User: The target is an HTH hxlR-type domain-containing protein from Lactobacillales, and the binder is a 93-residue minibinder.

Target: MKEYNIGIEASLDVISGKWKPLILCYIGIGINRNGELLRKIPHISQKVLTEQLKQLINDDILKRTVINEKPLHVEYSFTDYGESLRKILLSLCHWGEIHIDHMNQANDYGVVDVSLFK

Starting design: MSPERQRLLEILTEVTDEALRERGVDTDEVRDELRALFARMLERKADPYGFLVRTLRIVVNDVMMDRDWPAAMSMYLDAGAIVERVRERLAAS

Computed backbone of the complex, before any changes:
């Protein structure tokens, strides 16, 4: 059993890394087959994608469902438990966009102080 | 707002509305808010054309995240393609 000081450490263990957040975002909008994910996520290898999906299943975020065996059709989806993570991911994306905009304004000629949250 | 930025605002709003409707969103309730937020963002940017993808992401997420999460995420992930539609329409007009 892994011990944590505060909950953010557990959150990062689940979603940290280059690929897991992107995989989860795409699955959340119906891009949920291995081949589709491989095409949508630039530079990920088949081997890495398969391992990332296994880890997310092991964390009970995703489930793998065999829709049909001939021809083989497998889909990935959120578990009932994993559904709660979807809105958190979009909030991180939104904050990330605001952060990028903030840092670009600090480096831009003619920086403008804007805040969409005020 | 300059005539150039006014034209950009109208096209950006129109294409965003179309993209949301393609995703099953009834945009009647949100169109005015989207336009107002786009206008604020475009007025405050030194180079609004260079930041269209981020502008679209920020505005659409702000309006749609709590209203329709799947549509918001879909728009977010497709923002590059949506902005390319904006650029094409600007070039044609």
């Amino acid at each position: 059993m892994k011990e944590y000081n505060i909950g953010i450490e557990a959150s990062l263990d689940v979603i940290s890394g280059k690929w897991k957040p992107l995989i989860l975002c795409y699955i959340g909008i119906g891009i949920n087959r291995n081949g589709e994910l491989l095409r949508k996520i630039p530079h990920i290898s088949q081997k890495v994608l398969t391992e990332q999906l296994k880890q997310l299943i092991n964390d009970d975020i995703l489930k793998r469902t065999v829709i049909n065996e001939k021809p083989l059709h497998v889909e990935y989806s959120f578990t009932d438990y994993g559904e709660s993570l979807r809105k958190i991911l979009l909030s991180l994306c939104h904050w990330g966009e605001i952060h990028i905009d903030h840092m670009n304004q600090a480096n831009d000629y003619g920086v403008v102080d804007v805040s969409l949250f005020k | 707002m300059s005539p150039e930025r006014q034209r950009l605002l109208e096209i950006l709003t129109e294409v965003t509305d179309e993209a949301l409707r393609e995703r099953g969103v009834d945009t009647d309730e949100v169109r005015d808010e989207l336009r107002a937020l786009f206008a604020r963002m475009l007025e405050r940017k030194a180079d609004p054309y260079g930041f269209l993808v981020r502008t679209l992401r920020i505005v659409v997420n702000d309006v749609m995240m709590d209203r329709d999460w799947p549509a918001a995420m879909s728009m977010y992930l497709d923002a590059g393609a949506i902005v390319e539609r904006v650029r094409e329409r600007l070039a044609a007009s």

How does this design sit on the target?

Expert: It mainly uses helices 3 and 4. On helix 3, R54 and R57 form salt bridges with target E97, while N61 and M65 lie against target H94. On helix 4, W69, M73, Y76 and L77 cover a largely nonpolar target patch including C25, I29, L90 and C93. These structures and all binding outcomes are computed predictions, so experiments might show something different. Each variant is built on and compared with the reference, the best design so far.

User: Binder loop residue A46 grazes target Y109, R54 touches target E97 and I100, and L77 rests on target C25, Y26 and I29. Would A46G+R54I+L77E be a stronger or weaker candidate?

Expert: Weaker, by prediction, with no reliable placement on the target. Putting glutamate against a nonpolar patch or losing the salt bridge could be responsible, but the effects cannot be separated.

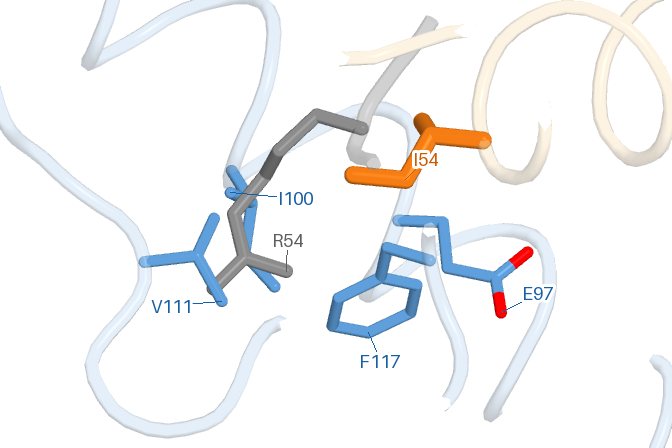
R54I is shown near target E97 and I100, with the old side chain gray, the new one orange and target residues blue. Throughout, dashed lines are the polar contacts of just the one model drawn; some don't hold up in repeat predictions, and the text doesn't count them.

User: A72, on binder helix 4, only brushes target L90. Does A72N improve binding, or is it a liability?

Expert: It's a predicted liability, and the pose is uncertain. A larger, polar side chain may fit poorly beside that leucine.

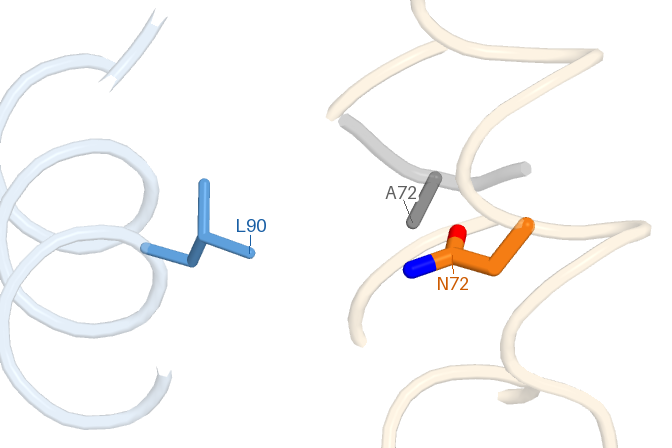
A72N is shown beside target L90.

User: Binder N61 lies against target H94. Does N61R bind less well than the reference?

Expert: Yes, it is expected to bind less well. No dependable contacts emerge, though a long, charged arginine might crowd this spot.

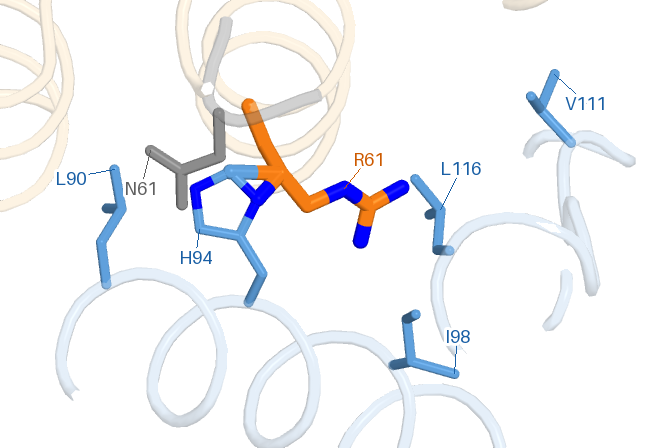
N61R is shown with target L90, H94 and I98.

User: R44, on binder helix 2, grazes target D113. Which way does R44I shift affinity?

Expert: Neither way; predicted affinity is about unchanged. The pose is uncertain, but the arginine's marginal contact seems to contribute little.

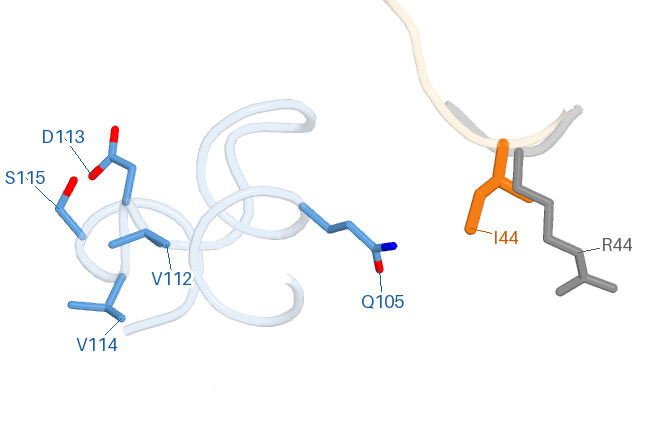
R44I is shown near target Q105, D113 and S115.

User: Binder loop residue K45 forms a salt bridge with target D101, and N61 meets target H94. Y76 touches target C93 and hydrogen-bonds to target E97. Is K45Q+N61S+Y76S a stronger or weaker candidate?

Expert: Weaker, the prediction suggests, with no clear binding arrangement. Removing the positive charge, shortening the asparagine and losing the aromatic ring could each contribute.

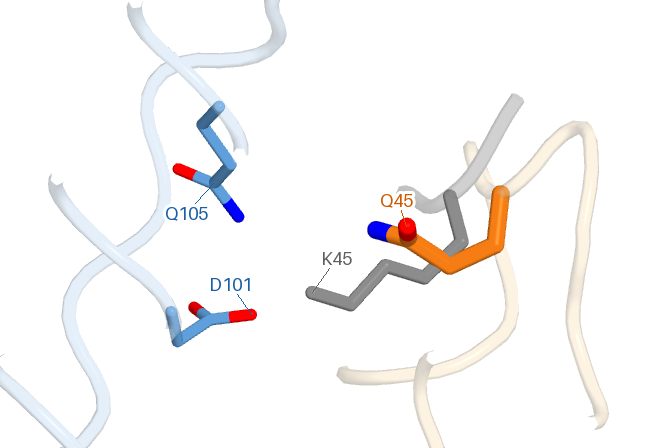
K45Q is overlaid on the reference pose near target D101 and Q105.

User: Binder R54 and Y76 both engage target E97, while S74 on helix 4 skims target I29. Does R54S+S74G+Y76W help or hinder binding?

Expert: It hinders modelled binding, and the new contacts are unresolved. Both the arginine's charge and the tyrosine's hydroxyl disappear, and glycine may loosen the helix, so no single mutation takes the blame.

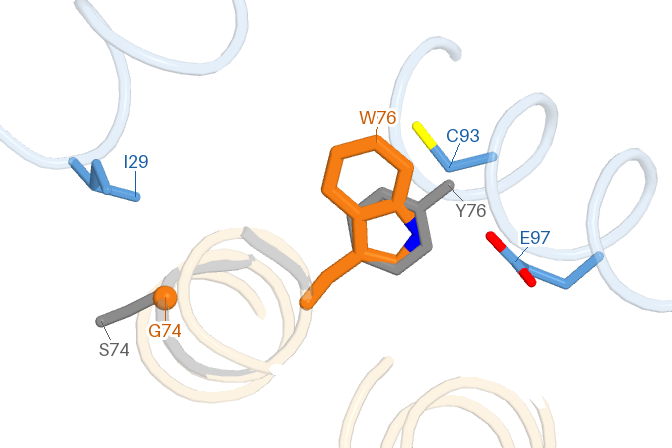
Y76W and S74G are overlaid on the reference pose with target I29, C93 and E97.

User: Binder R57 also forms a salt bridge with target E97. Does R57P bind less well than the reference?

Expert: No, about as well in the prediction. Proline makes no lasting target contact. Binder M65 gains contact with target S91, while W69 loses its hydrogen bond to the target's R86 backbone. This salt bridge appears dispensable, though the contacts don't explain why the helix tolerates proline.

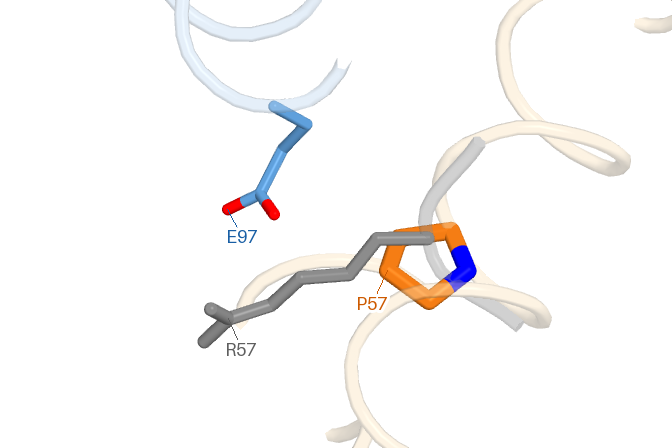
R57P is shown beside target E97.

User: Binder K45 pairs with target D101. Predict how K45E shifts affinity.

Expert: Downward; affinity is expected to drop. There is no trustworthy pose, but reversing the charge probably turns attraction to that aspartate into repulsion.

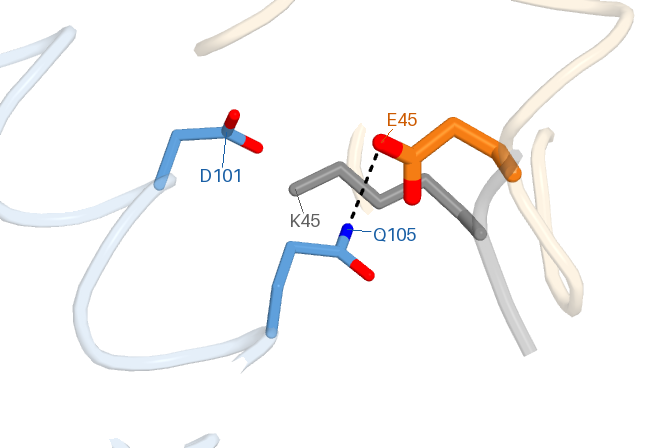
K45E is shown with target D101 and Q105.

User: Binder Y76 lies across target C93 and E97. Would Y76K be a stronger or weaker candidate?

Expert: Weaker, as computed, with its placement unsettled. Lysine could in principle pair with the glutamate, but apparently cannot replace tyrosine's ring and hydroxyl.

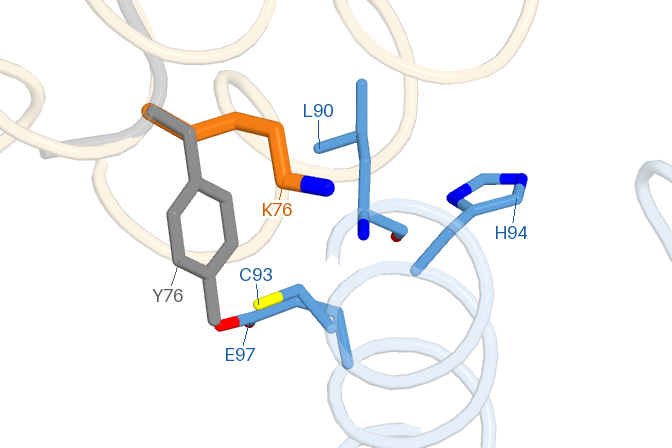
Y76K is overlaid on the reference pose near target C93, H94 and E97.

User: D66, on binder helix 3, forms a salt bridge with target K87. Is D66Q an improvement or a liability?

Expert: Neither; it's predicted to be neutral. Glutamine finds no steady partner, and binder W69 loses its bond to the target backbone. The salt bridge may add little because water competes for both charges.

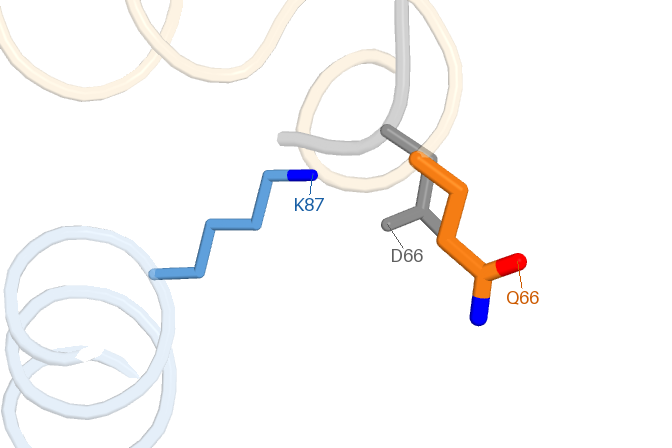
D66Q is shown beside target K87.

User: Does D66N, replacing the same partner of target K87, bind less well than the reference?

Expert: No, modelled binding is about equal. Asparagine also lacks a steady partner, the same W69 bond goes, and binder R54 gains contact with target D101. Both amides suggest the charge is optional. The starting design remains the reference.

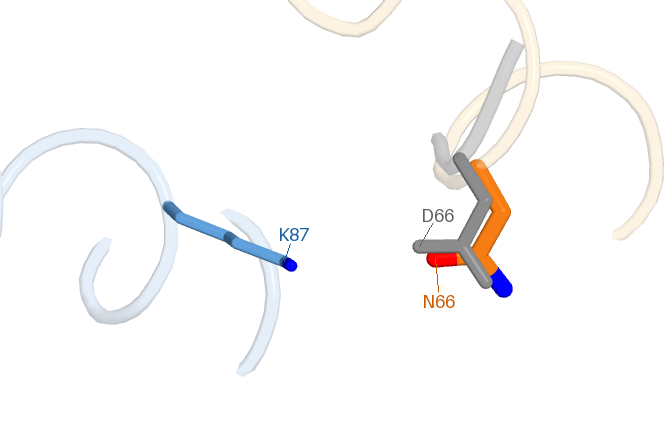
D66N is shown beside target K87.

User: D62, on binder helix 3, grazes target H94 and L116, while P70 on helix 4 has no consistent contact. Which way does D62E+P70R shift affinity?

Expert: Upward; predicted affinity rises, and both mutations enter the reference. E62 hydrogen-bonds to target H94 and touches target F117. R70 forms a salt bridge with target E83, though it sits near the target's positive R86. Binder I58 also reaches target F117, while W69 loses its backbone bond and its contact with target L90. Glutamate's longer reach, the new charge pair or both may account for the gain.

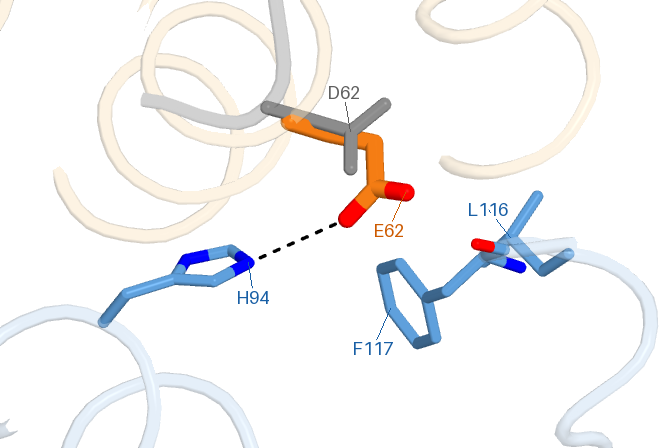
D62E is shown with target H94, L116 and F117.

User: Binder Y76 touches target C93 and hydrogen-bonds to target E97. Would Y76H be a stronger or weaker candidate?

Expert: Far weaker, by prediction, and without a reliable pose. Histidine is aromatic but smaller and more polar, so it probably cannot match tyrosine's packing and reach.

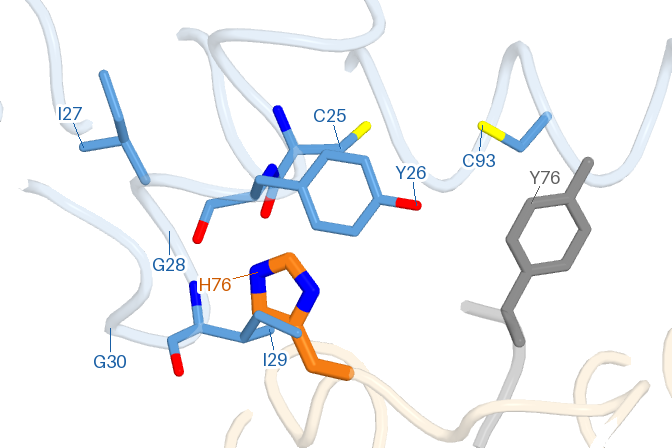
Y76H is overlaid on the reference pose with target C25, Y26, I29 and C93.

User: Binder N61 still rests on target H94. Does N61P improve binding, or is it a liability?

Expert: It improves predicted binding and is carried forward. Proline keeps that contact, and the binder's I58 backbone now hydrogen-bonds to target H94. Binder R54 and M65 gain contacts with target D101 and K87, respectively, while R40 and F51 lose theirs with target L116 and N104. Proline lacks a backbone NH, which may free a nearby carbonyl for the histidine, and it is compact where arginine is bulky.

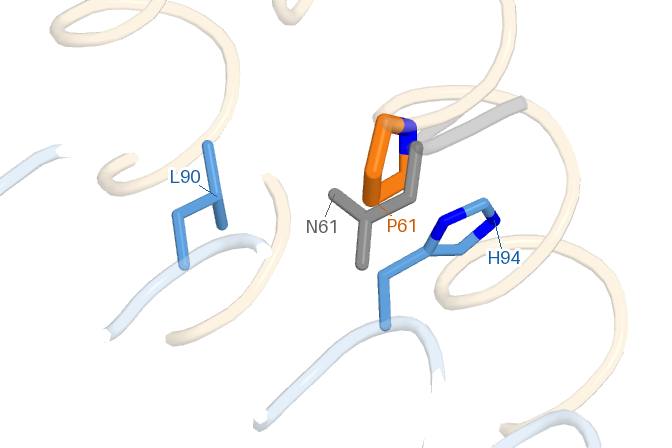
N61P is shown with target L90 and H94.

User: Binder M65 now touches target K87, L90, S91 and H94. Does M65Q bind less well than the reference?

Expert: No, it is predicted to bind better and becomes the reference. Glutamine stays against target L90 and hydrogen-bonds to target S91. Binder P61 also reaches target L90, and W69 touches target G28 and regains its bond to the target's R86 backbone. An amide plausibly suits this partly polar site.

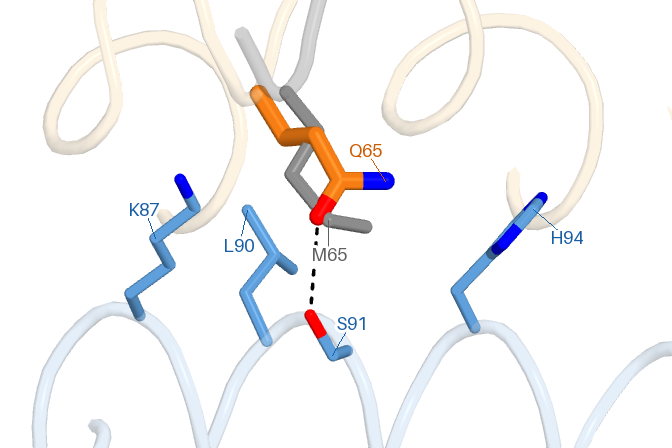
M65Q is shown among target K87, L90, S91 and H94.

User: In this reference, R40 and M41 on binder helix 2 and V59 on helix 3 have no persistent target contacts. Predict how R40E+M41H+V59G shifts affinity.

Expert: Upward; computed affinity rises, and all three are kept. The new residues have no persistent target contacts either, so contacts don't explain the gain.

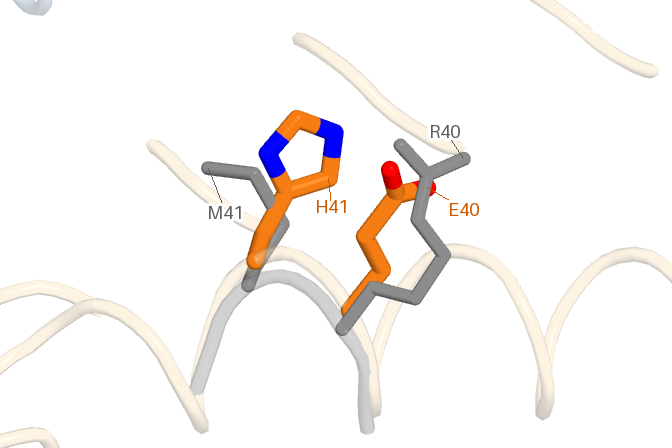
M41H and R40E are shown, with no target residue close enough to draw.

User: On binder helix 3, G50 makes a backbone-to-backbone hydrogen bond with target D108, and F51 lies against target N107 and D113. Is G50L+F51Q a stronger or weaker candidate?

Expert: Weaker, according to the prediction. L50 holds no stable contact, and Q51 only skims target D101 and N104. Leucine may obstruct the target loop's approach, or the aromatic ring may be missed.

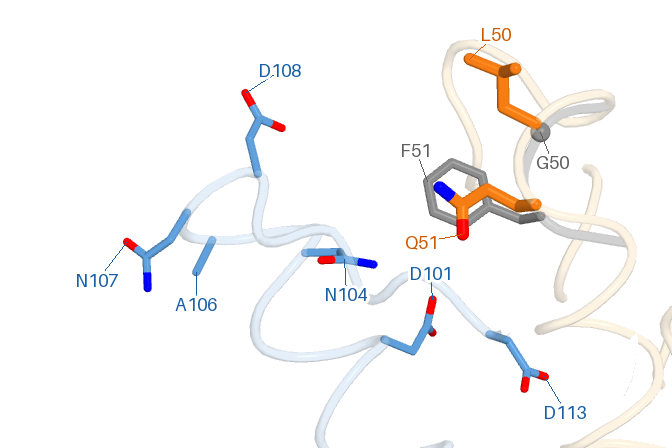
F51Q and G50L are shown with target N104, N107, D108 and D113.

User: Binder Q65 touches target L90 and hydrogen-bonds to target S91. Does Q65R help or hinder binding?

Expert: Neither; it's neutral as modelled, so Q65 stays. Arginine still touches target L90 but bonds to target H94 instead. Binder W69 adds a bond to the target's K87 backbone, and Y76 meets target L90. One polar contact seems to substitute for another.

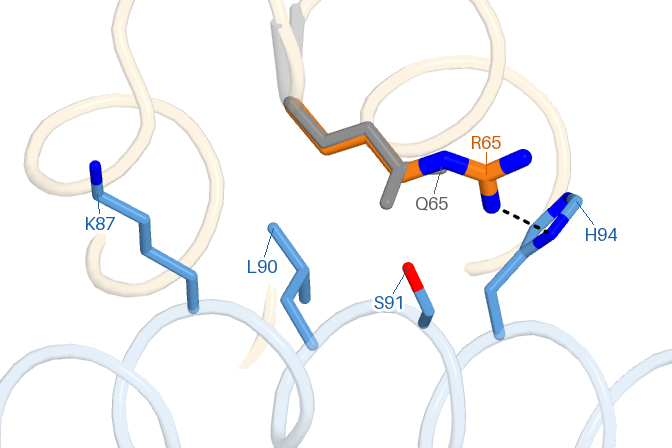
Q65R is shown among target K87, L90, S91 and H94.

User: Binder K45 pairs with target D101, and A46 has no steady contact. R54 pairs with target E97, touches target I100 and D101, and bonds to the target's A106 backbone. Which way does K45S+A46I+R54N shift affinity?

Expert: Downward; predicted affinity drops, so the reference stands. S45 grazes target Q105, I46 meets target D108 and Y109, and N54 hydrogen-bonds to the side chain and backbone of target E97. Binder F51 gains contact with target N104. These additions probably fail to offset the lost salt bridges.

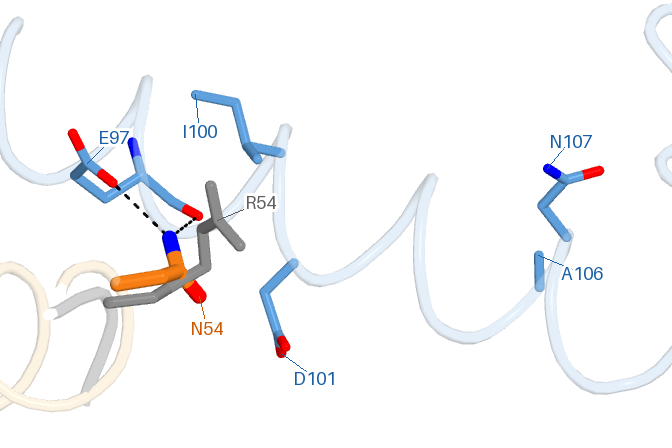
R54N is shown with target E97, I100, D101 and A106.

User: Which design is best overall?

Expert: The one carrying R40E+M41H+V59G+N61P+D62E+M65Q+P70R. Its predicted binding is far better than the starting design's, and its interface is modelled with confidence.

Final design: MSPERQRLLEILTEVTDEALRERGVDTDEVRDELRALFAEHLERKADPYGFLVRTLRIGVPEVMQDRDWRAAMSMYLDAGAIVERVRERLAAS

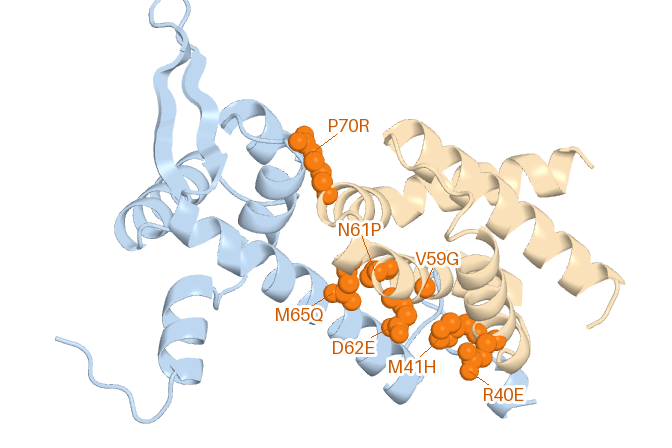
The whole final complex is shown with the target pale blue, the binder pale orange and side chains that differ from the start as orange spheres.

User: What does this target want from a binder?

Expert: The predictions favor a largely hydrophobic helix 4 face, with W69, M73 and L77 covering the target patch around C25, I29 and L90. They also favor tyrosine at binder position 76, spanning target C93 and E97; every variant replacing it fares worse.

On helix 3, they favor compact P61 against target H94 and a long hydrogen-bonding side chain, glutamine or arginine, at 65. Binder E62 and R70 are supported only as a pair, and in the final design they bond to target H94 and the target's I29 backbone, respectively.

Positive K45 and R54 suit target D101 and E97, while G50 and F51 fit the target loop around D108, although the evidence for binder positions 50, 51 and 54 comes from combined mutations. The charges at binder 57 and 66 appear optional.

The predictions argue against glutamate at binder 45, arginine at 61, asparagine at 72 and, less certainly, a charge at 77.